Reading a minibinder's interface with a lipocalin-like protein

The target is a lipocalin-like domain-containing protein from Cyclobacterium. The site is largely hydrophobic and made of strands and loops.

Target sequence: MKTSLYSIFLLALLLTGSCTSDADSEKPVLVLANTEWELLEATLIGRGTVEVPGSSTRVPVNIDGVGQDYDMSLTFSDGDQLVAATGRFVFDVSVSALGVPLQSERIPVQGVEIFSGNWELLGDELVITDNEEVVRLDIVDNSETMLKLNGAIDASDFESLQEEGLTVSESSIEIVLVK

The starting binder is a helical chain of 69 residues: SEEELGKFFQEKIKSEDPEDLEEFLEEMEEELEEYFEENGLGEVTEEEREEFQYIVKQGRKLYKKKKNQ

Backbone model:
């Protein structure tokens, strides 16, 4: 039996945070062309493991990112289907086990590095392509003035945390844009 | 509850004058063993003890780093 300390706490956390968000399929028509949106909120939720130095033991961890210092705008154009982002925000990322933070890092995020390229709406997805990189974001909710997006990401892109033995098994980002 | 145990660990990691790490670790391990007993989870394994010790040591290291800037 591979019962571990963390199975207990992870199950409890899932139960307390298992409120199902009902992003029902009925959404207003989303019009992005020739619009400008401001980043209001960004959060990251993930799971992984970290290696205990000098041991074959790995510790399960939660990865939590909270955006701060928001100053980012996204402009979607129609003719050439380009999204251009200006500005930045900061992700305050924490890796924790049993509610105890083990590692943390403040990561500046430049909009031009993530949200620039050709945009497309494919069903319920916003797809942004920049050369070889493709960012896929589910449209979770929208109104005339709000757009909530969610996409899977690889938290191992956080190099300093990765250098301390972090292995990400699952992570996602949620973004709220307003105009 | 699990939430209460997590809060206990966090408060102990942040205590102002933890000068004896070994005694501190013993105290935290006793709470873990008590939790296992109360919930019928068996004895704490060596792997679980190593995981726990790492969590406590690393959590305190990060806390002291932030406190000292």
């Amino acid at each position: 039996m591979k019962t571990s300390l963390y199975s207990i706490f992870l199950l409890a956390l899932l139960l307390t945070g298992s409120c199902t968000s009902d992003a029902d399929s009925e959404k207003p028509v989303l019009v992005l062309a020739n619009t400008e949106w401001e980043l209001l909120e960004a959060t990251l939720i993930g799971r992984g493991t970290v290696e205990v130095p000098g041991s074959s033991t790995r510790v399960p961890v939660n990865i939590d990112g909270v955006g701060q210092d928001y100053d980012m705008s996204l402009t979607f154009s129609d003719g050439d289907q380009l999204v251009a982002a200006t500005g930045r925000f900061v992700f305050d990322v924490s890796v924790s086990a049993l509610g105890v933070p083990l590692q943390s890092e403040r990561i500046p995020v430049q909009g031009v590095e993530i949200f620039s390229g050709n945009w497309e709406l494919l069903g319920d997805e916003l797809v942004i392509t920049d050369n070889e990189e493709v960012v896929r974001l589910d449209i979770v909710d929208n109104s005339e003035t709000m757009l909530k997006l969610n996409g899977a990401i690889d938290a191992s892109d956080f190099e300093s945390l990765q250098e301390e033995g972090l292995t990400v098994s699952e992570s996602s980002i949620e973004i709220v844009l307003v105009k | 509850s699990e939430e209460e145990l997590g809060k206990f660990f966090q408060e102990k990691i942040k205590s102002e004058d933890p000068e004896d790490l070994e005694e501190f670790l013993e105290e935290m391990e006793e709470e873990l063993e008590e939790y296992f007993e109360e919930n019928g989870l068996g004895e704490v394994t060596e792997e679980e003890r190593e995981e726990f010790q790492y969590i406590v040591k690393q959590g305190r290291k990060l806390y002291k780093k932030k406190k000292n800037q």

On the target, the site spans Val50 to Pro60 and Ala97 to Ser104. Every structure and change in binding here is computed, not measured. Each step mutates the binder's working design, the best version so far, and is compared with it.

Q: Binder Leu32, in helix 2, grazes target Leu5. Is p.Leu32Ile predicted to bind less well than the starting design?

A: No, it is predicted to bind better, and it enters the working design. Ile32 has no steady target contact, so the contacts do not explain the gain.

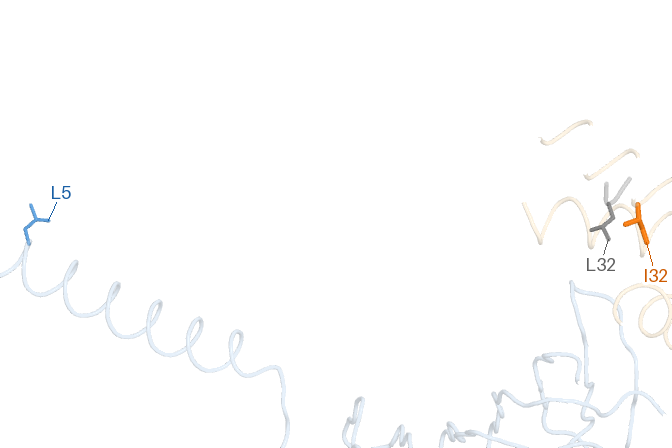
p.Leu32Ile near target Leu5, with the old side chain gray, the new one orange and target residues blue. Dashes in these pictures mark polar contacts in a single prediction; a bond that most other predictions lack is treated as absent in the text.

Q: Binder Gln58, in helix 3, rests against target Leu102. Is p.Gln58Lys favourable or unfavourable in the model?

A: Strongly unfavourable. The variant has no reliable docked position. Lysine lacks glutamine's amide and may fit poorly beside Leu102.

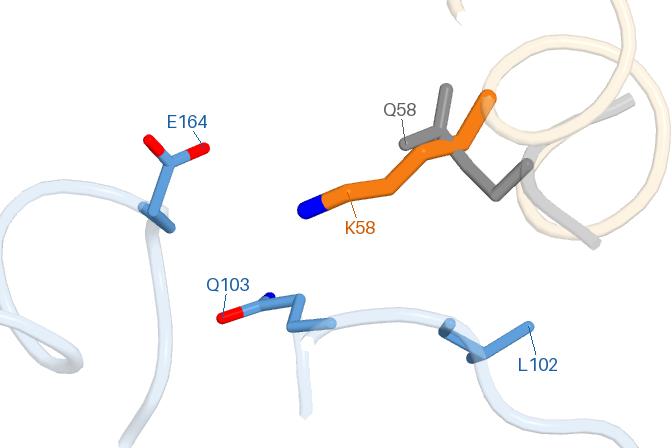
p.Gln58Lys overlaid on the earlier pose, with target Leu102, Gln103 and Glu164.

Q: Binder Leu62, in helix 3, lies along target Pro101, Leu102, Gln103 and Ser104. Should we expect p.Leu62Arg to hurt or help binding?

A: The prediction is that it hurts badly, leaving the binder's placement uncertain. A long, charged side chain probably sits poorly on a strand that compact leucine covers well.

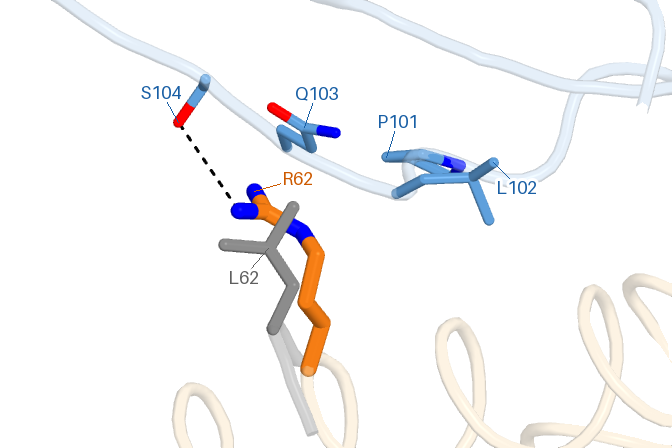
p.Leu62Arg with target Pro101, Leu102, Gln103 and Ser104.

Q: Binder Glu50, in helix 3, hydrogen-bonds to target Ser55 and Thr57. Is p.Glu50Asp a predicted upgrade?

A: No, it is a large downgrade, with no convincing complex modelled. Aspartate keeps the charge but is one carbon shorter, so it may not reach those loop residues.

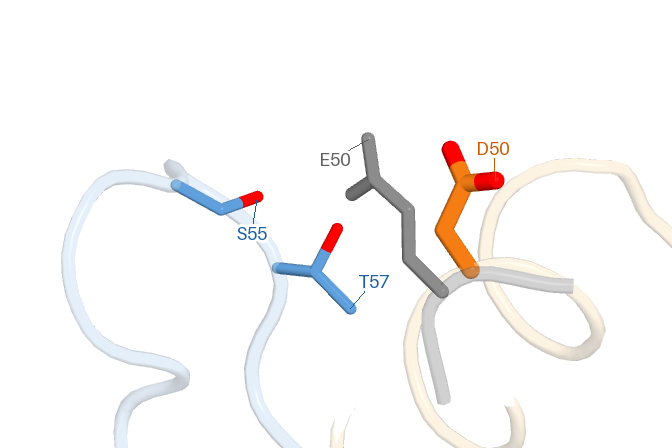
p.Glu50Asp overlaid on the earlier pose, with target Ser55 and Thr57.

Q: Binder Phe9, in helix 1, contacts target Leu98 and Val100. Does the model have p.Phe9Ile binding less well than the working design?

A: No, predicted binding improves, and the mutation is kept. Ile9 touches only Val100. A smaller hydrophobic side chain may settle more easily against this part of the target, despite giving up Leu98.

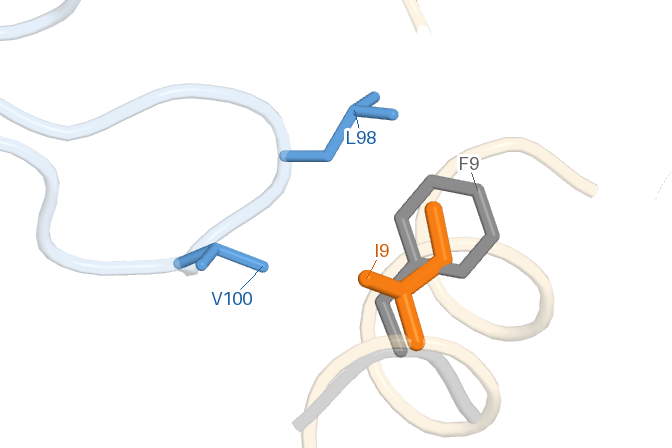
p.Phe9Ile with target Leu98 and Val100.

Q: With Ile9 in place, binder Gln58 still leans on target Leu102. Is p.Gln58Lys computed to be favourable or unfavourable in this setting?

A: Strongly unfavourable again, with no dependable binding arrangement. The change in helix 1 does not appear to make lysine more acceptable here.

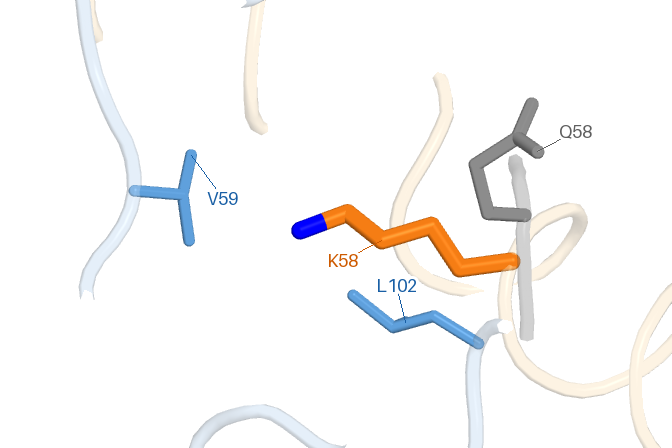
p.Gln58Lys overlaid on the earlier pose, with target Val59 and Leu102.

Q: Binder Lys66, near the end of helix 3, just brushes target Ser104. Does p.Lys66Phe hurt or help predicted binding?

A: It hurts greatly, and the model cannot place the binder with confidence. So light a contact explains little, though a bulky nonpolar ring may be ill suited to this polar edge.

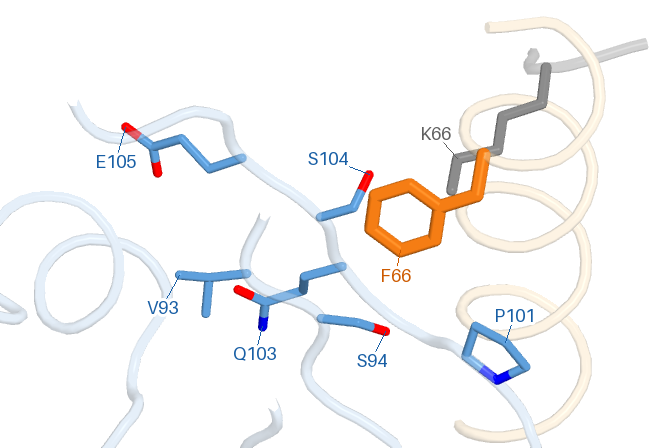
p.Lys66Phe overlaid on the earlier pose, with target Val93, Ser94, Pro101, Gln103, Ser104 and Glu105.

Q: Binder Gln10, in helix 1, hydrogen-bonds to the backbone of target Gly99 and nestles against Gly99 and Val100. Is p.Gln10Glu an upgrade in the model?

A: No, it is a predicted downgrade. Glu10 only skims target Gly99, Val100 and Pro101, although binder Tyr54 gains contact with target Val59. Glutamine can donate a hydrogen bond to a backbone carbonyl and charged glutamate cannot, which likely explains the loss.

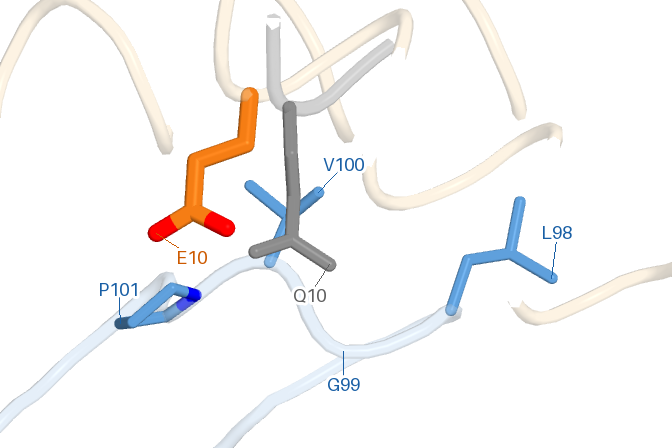
p.Gln10Glu with target Leu98, Gly99, Val100 and Pro101.

Q: Binder Glu51, in helix 3, sits against target Val59. Is p.Glu51Met expected to bind less well than the working design?

A: No, it is expected to bind better and is carried forward. Met51 touches the same valine. The likely benefit is a flexible nonpolar side chain replacing a charge beside a hydrophobic surface.

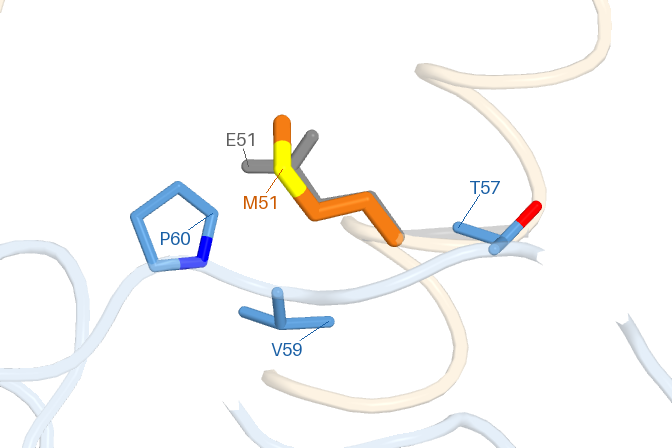
p.Glu51Met with target Thr57, Val59 and Pro60.

Q: Binder Tyr54, in helix 3, covers target Val50, Val52 and Pro53. Is the forecast for p.Tyr54Glu favourable or unfavourable?

A: Very unfavourable, and no trustworthy pose emerges. An aromatic ring offers a broad face to valine and proline, which a smaller, charged glutamate probably cannot replace.

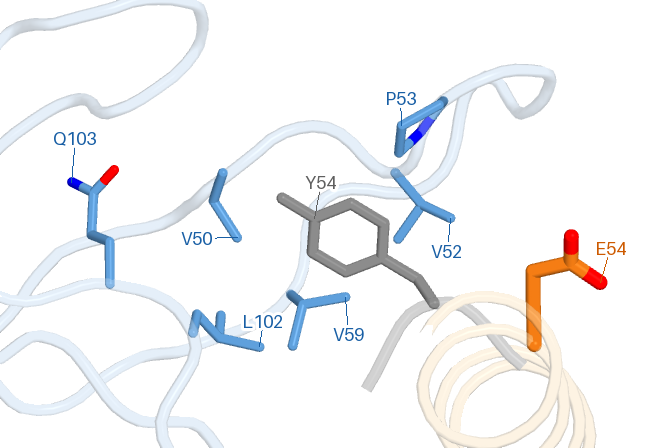
p.Tyr54Glu with target Val50, Val52, Pro53, Val59, Leu102 and Gln103.

Q: Binder Leu62 now contacts target Pro101, Leu102 and Gln103. Is p.Leu62His predicted to hurt or help?

A: Neither, so leucine stays. His62 keeps those contacts and adds target Ser104. Elsewhere, binder Tyr54 gains target Val59 while binder Ile55 loses target Leu102. A compact, mostly uncharged ring seems able to cover this strand where arginine does not.

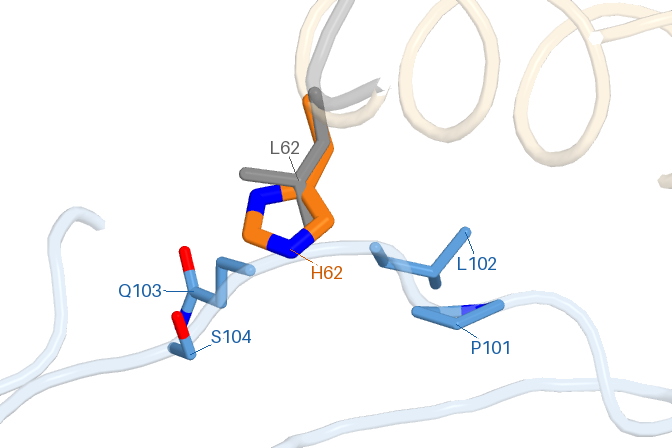
p.Leu62His with target Pro101, Leu102, Gln103 and Ser104.

Q: Binder Ile55, in helix 3, fits among target Val59, Ala97, Leu98, Val100 and Leu102. Does the model rate p.Ile55Tyr an upgrade?

A: No, a steep downgrade. Tyr55 keeps these partners except Val100. Binder Gln10 loses its hydrogen bond, by now to the backbone of target Leu98, while binder Ile13 loses packing with target Val100 and binder Glu50 with target Thr57. These scattered losses suggest that the larger ring pushes the binder out of position.

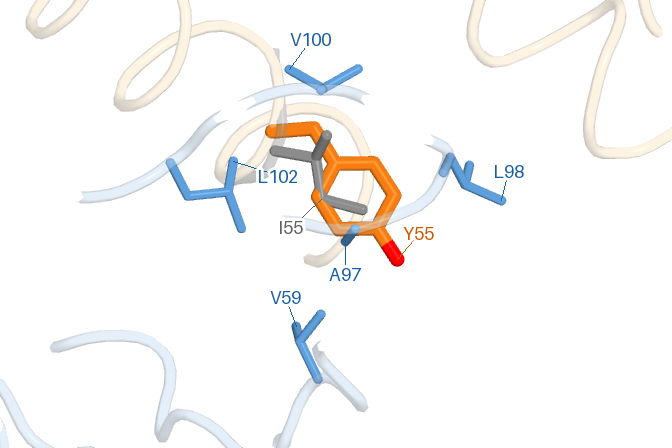
p.Ile55Tyr with target Val59, Ala97, Leu98, Val100 and Leu102.

Q: Binder Gln58 remains against target Leu102. Is p.Gln58Arg predicted to bind less well than the working design?

A: No, about as well, and glutamine is retained. Arg58 touches Leu102 and hydrogen-bonds to its backbone, while binder Ile55 loses contact with that residue. Positive charge alone therefore cannot explain the lysine result. Perhaps the flat hydrogen-bonding ends of glutamine and arginine suit this strand better.

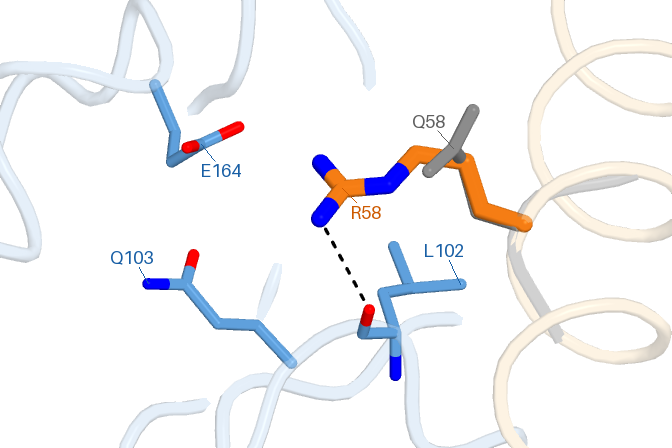
p.Gln58Arg with target Leu102, Gln103 and Glu164.

Q: Binder Glu47, in helix 3, makes only glancing contact with target Thr57. Is p.Glu47Lys favourable or unfavourable for modelled binding?

A: Strongly unfavourable. Lys47 is just as marginal to Thr57, but binder Glu50 stops packing there. Binder Gln10 shifts its backbone hydrogen bond from target Leu98 to Gly99 while losing its packing on Gly99, and binder Leu5 picks up target Leu98. The charge reversal may shift the pose, though the local contacts do not show why.

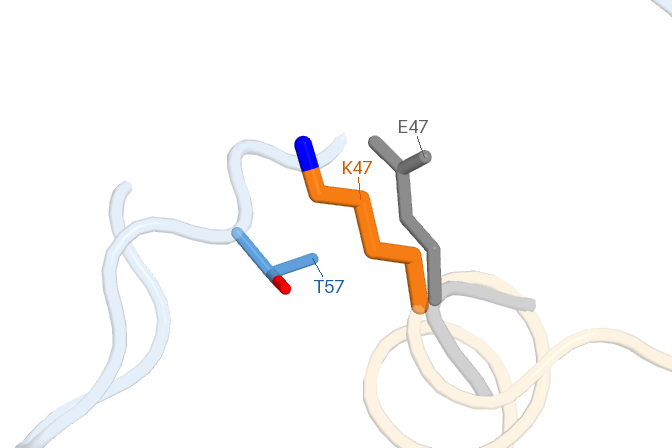
p.Glu47Lys with target Thr57.

Q: Binder Gly6, in helix 1, lightly touches target Leu98 and Val100. Would p.Gly6Asp be expected to hurt or help?

A: It is predicted to hurt a great deal. Asp6 presses on target Leu98. Binder Gln10 moves its backbone hydrogen bond from target Leu98 to Gly99 and loses Val100, and binder Tyr54 loses target Val50. Glycine probably allows a close approach that a charged side chain obstructs.

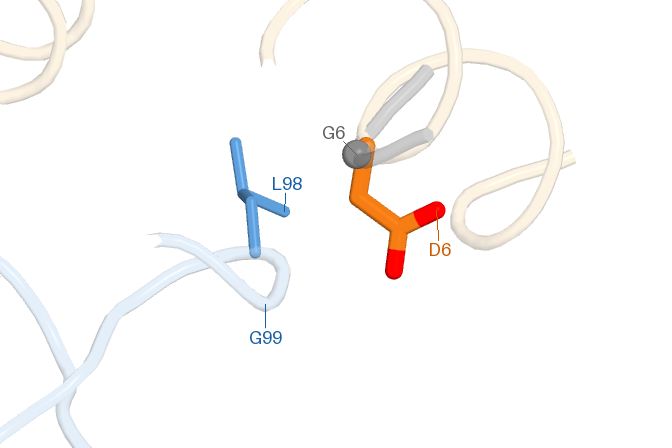
p.Gly6Asp with target Leu98 and Gly99.

The best design overall carries p.Phe9Ile + p.Leu32Ile + p.Glu51Met. It is predicted to bind far better than the start, with a confidently modelled interface.

Final sequence: SEEELGKFIQEKIKSEDPEDLEEFLEEMEEEIEEYFEENGLGEVTEEEREMFQYIVKQGRKLYKKKKNQ

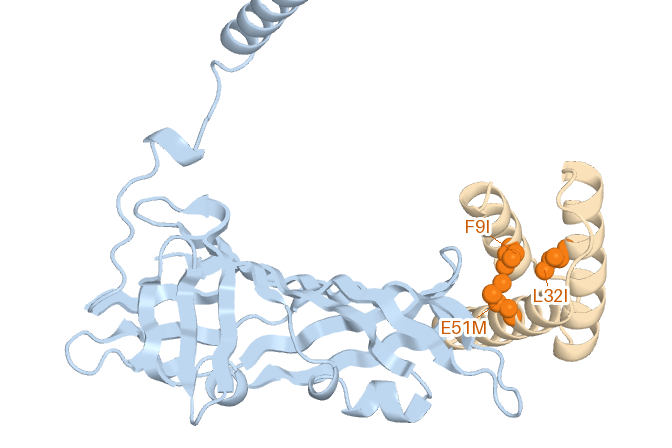
The final complex, with the target pale blue, the binder pale orange and side chains that differ from the start as orange spheres.

The predictions favor a well-fitted hydrophobic centre on binder helix 3: aliphatic Ile55 among target Val59, Ala97, Leu98, Val100 and Leu102, nonpolar Met51 on target Val59, and aromatic Tyr54 over target Val50, Val52 and Pro53. In helix 1, they favor isoleucine at 9, meeting target Val100 alongside binder Ile13, and tiny glycine at 6. Isoleucine is also preferred at binder position 32, without a steady contact.

Around that centre, the modelled binder uses Gln10 as a donor to the target backbone, full-length Glu50 to reach target Ser55 and Thr57, and Lys66, which in the final model hydrogen-bonds to target Ser104. Binder position 58 accepts glutamine or arginine, and 62 accepts leucine or histidine. The predictions argue against acidic residues at binder positions 6, 10 and 54, a shorter acid at 50, bulky rings at 55 and 66, lysine at 47 or 58, and arginine at 62.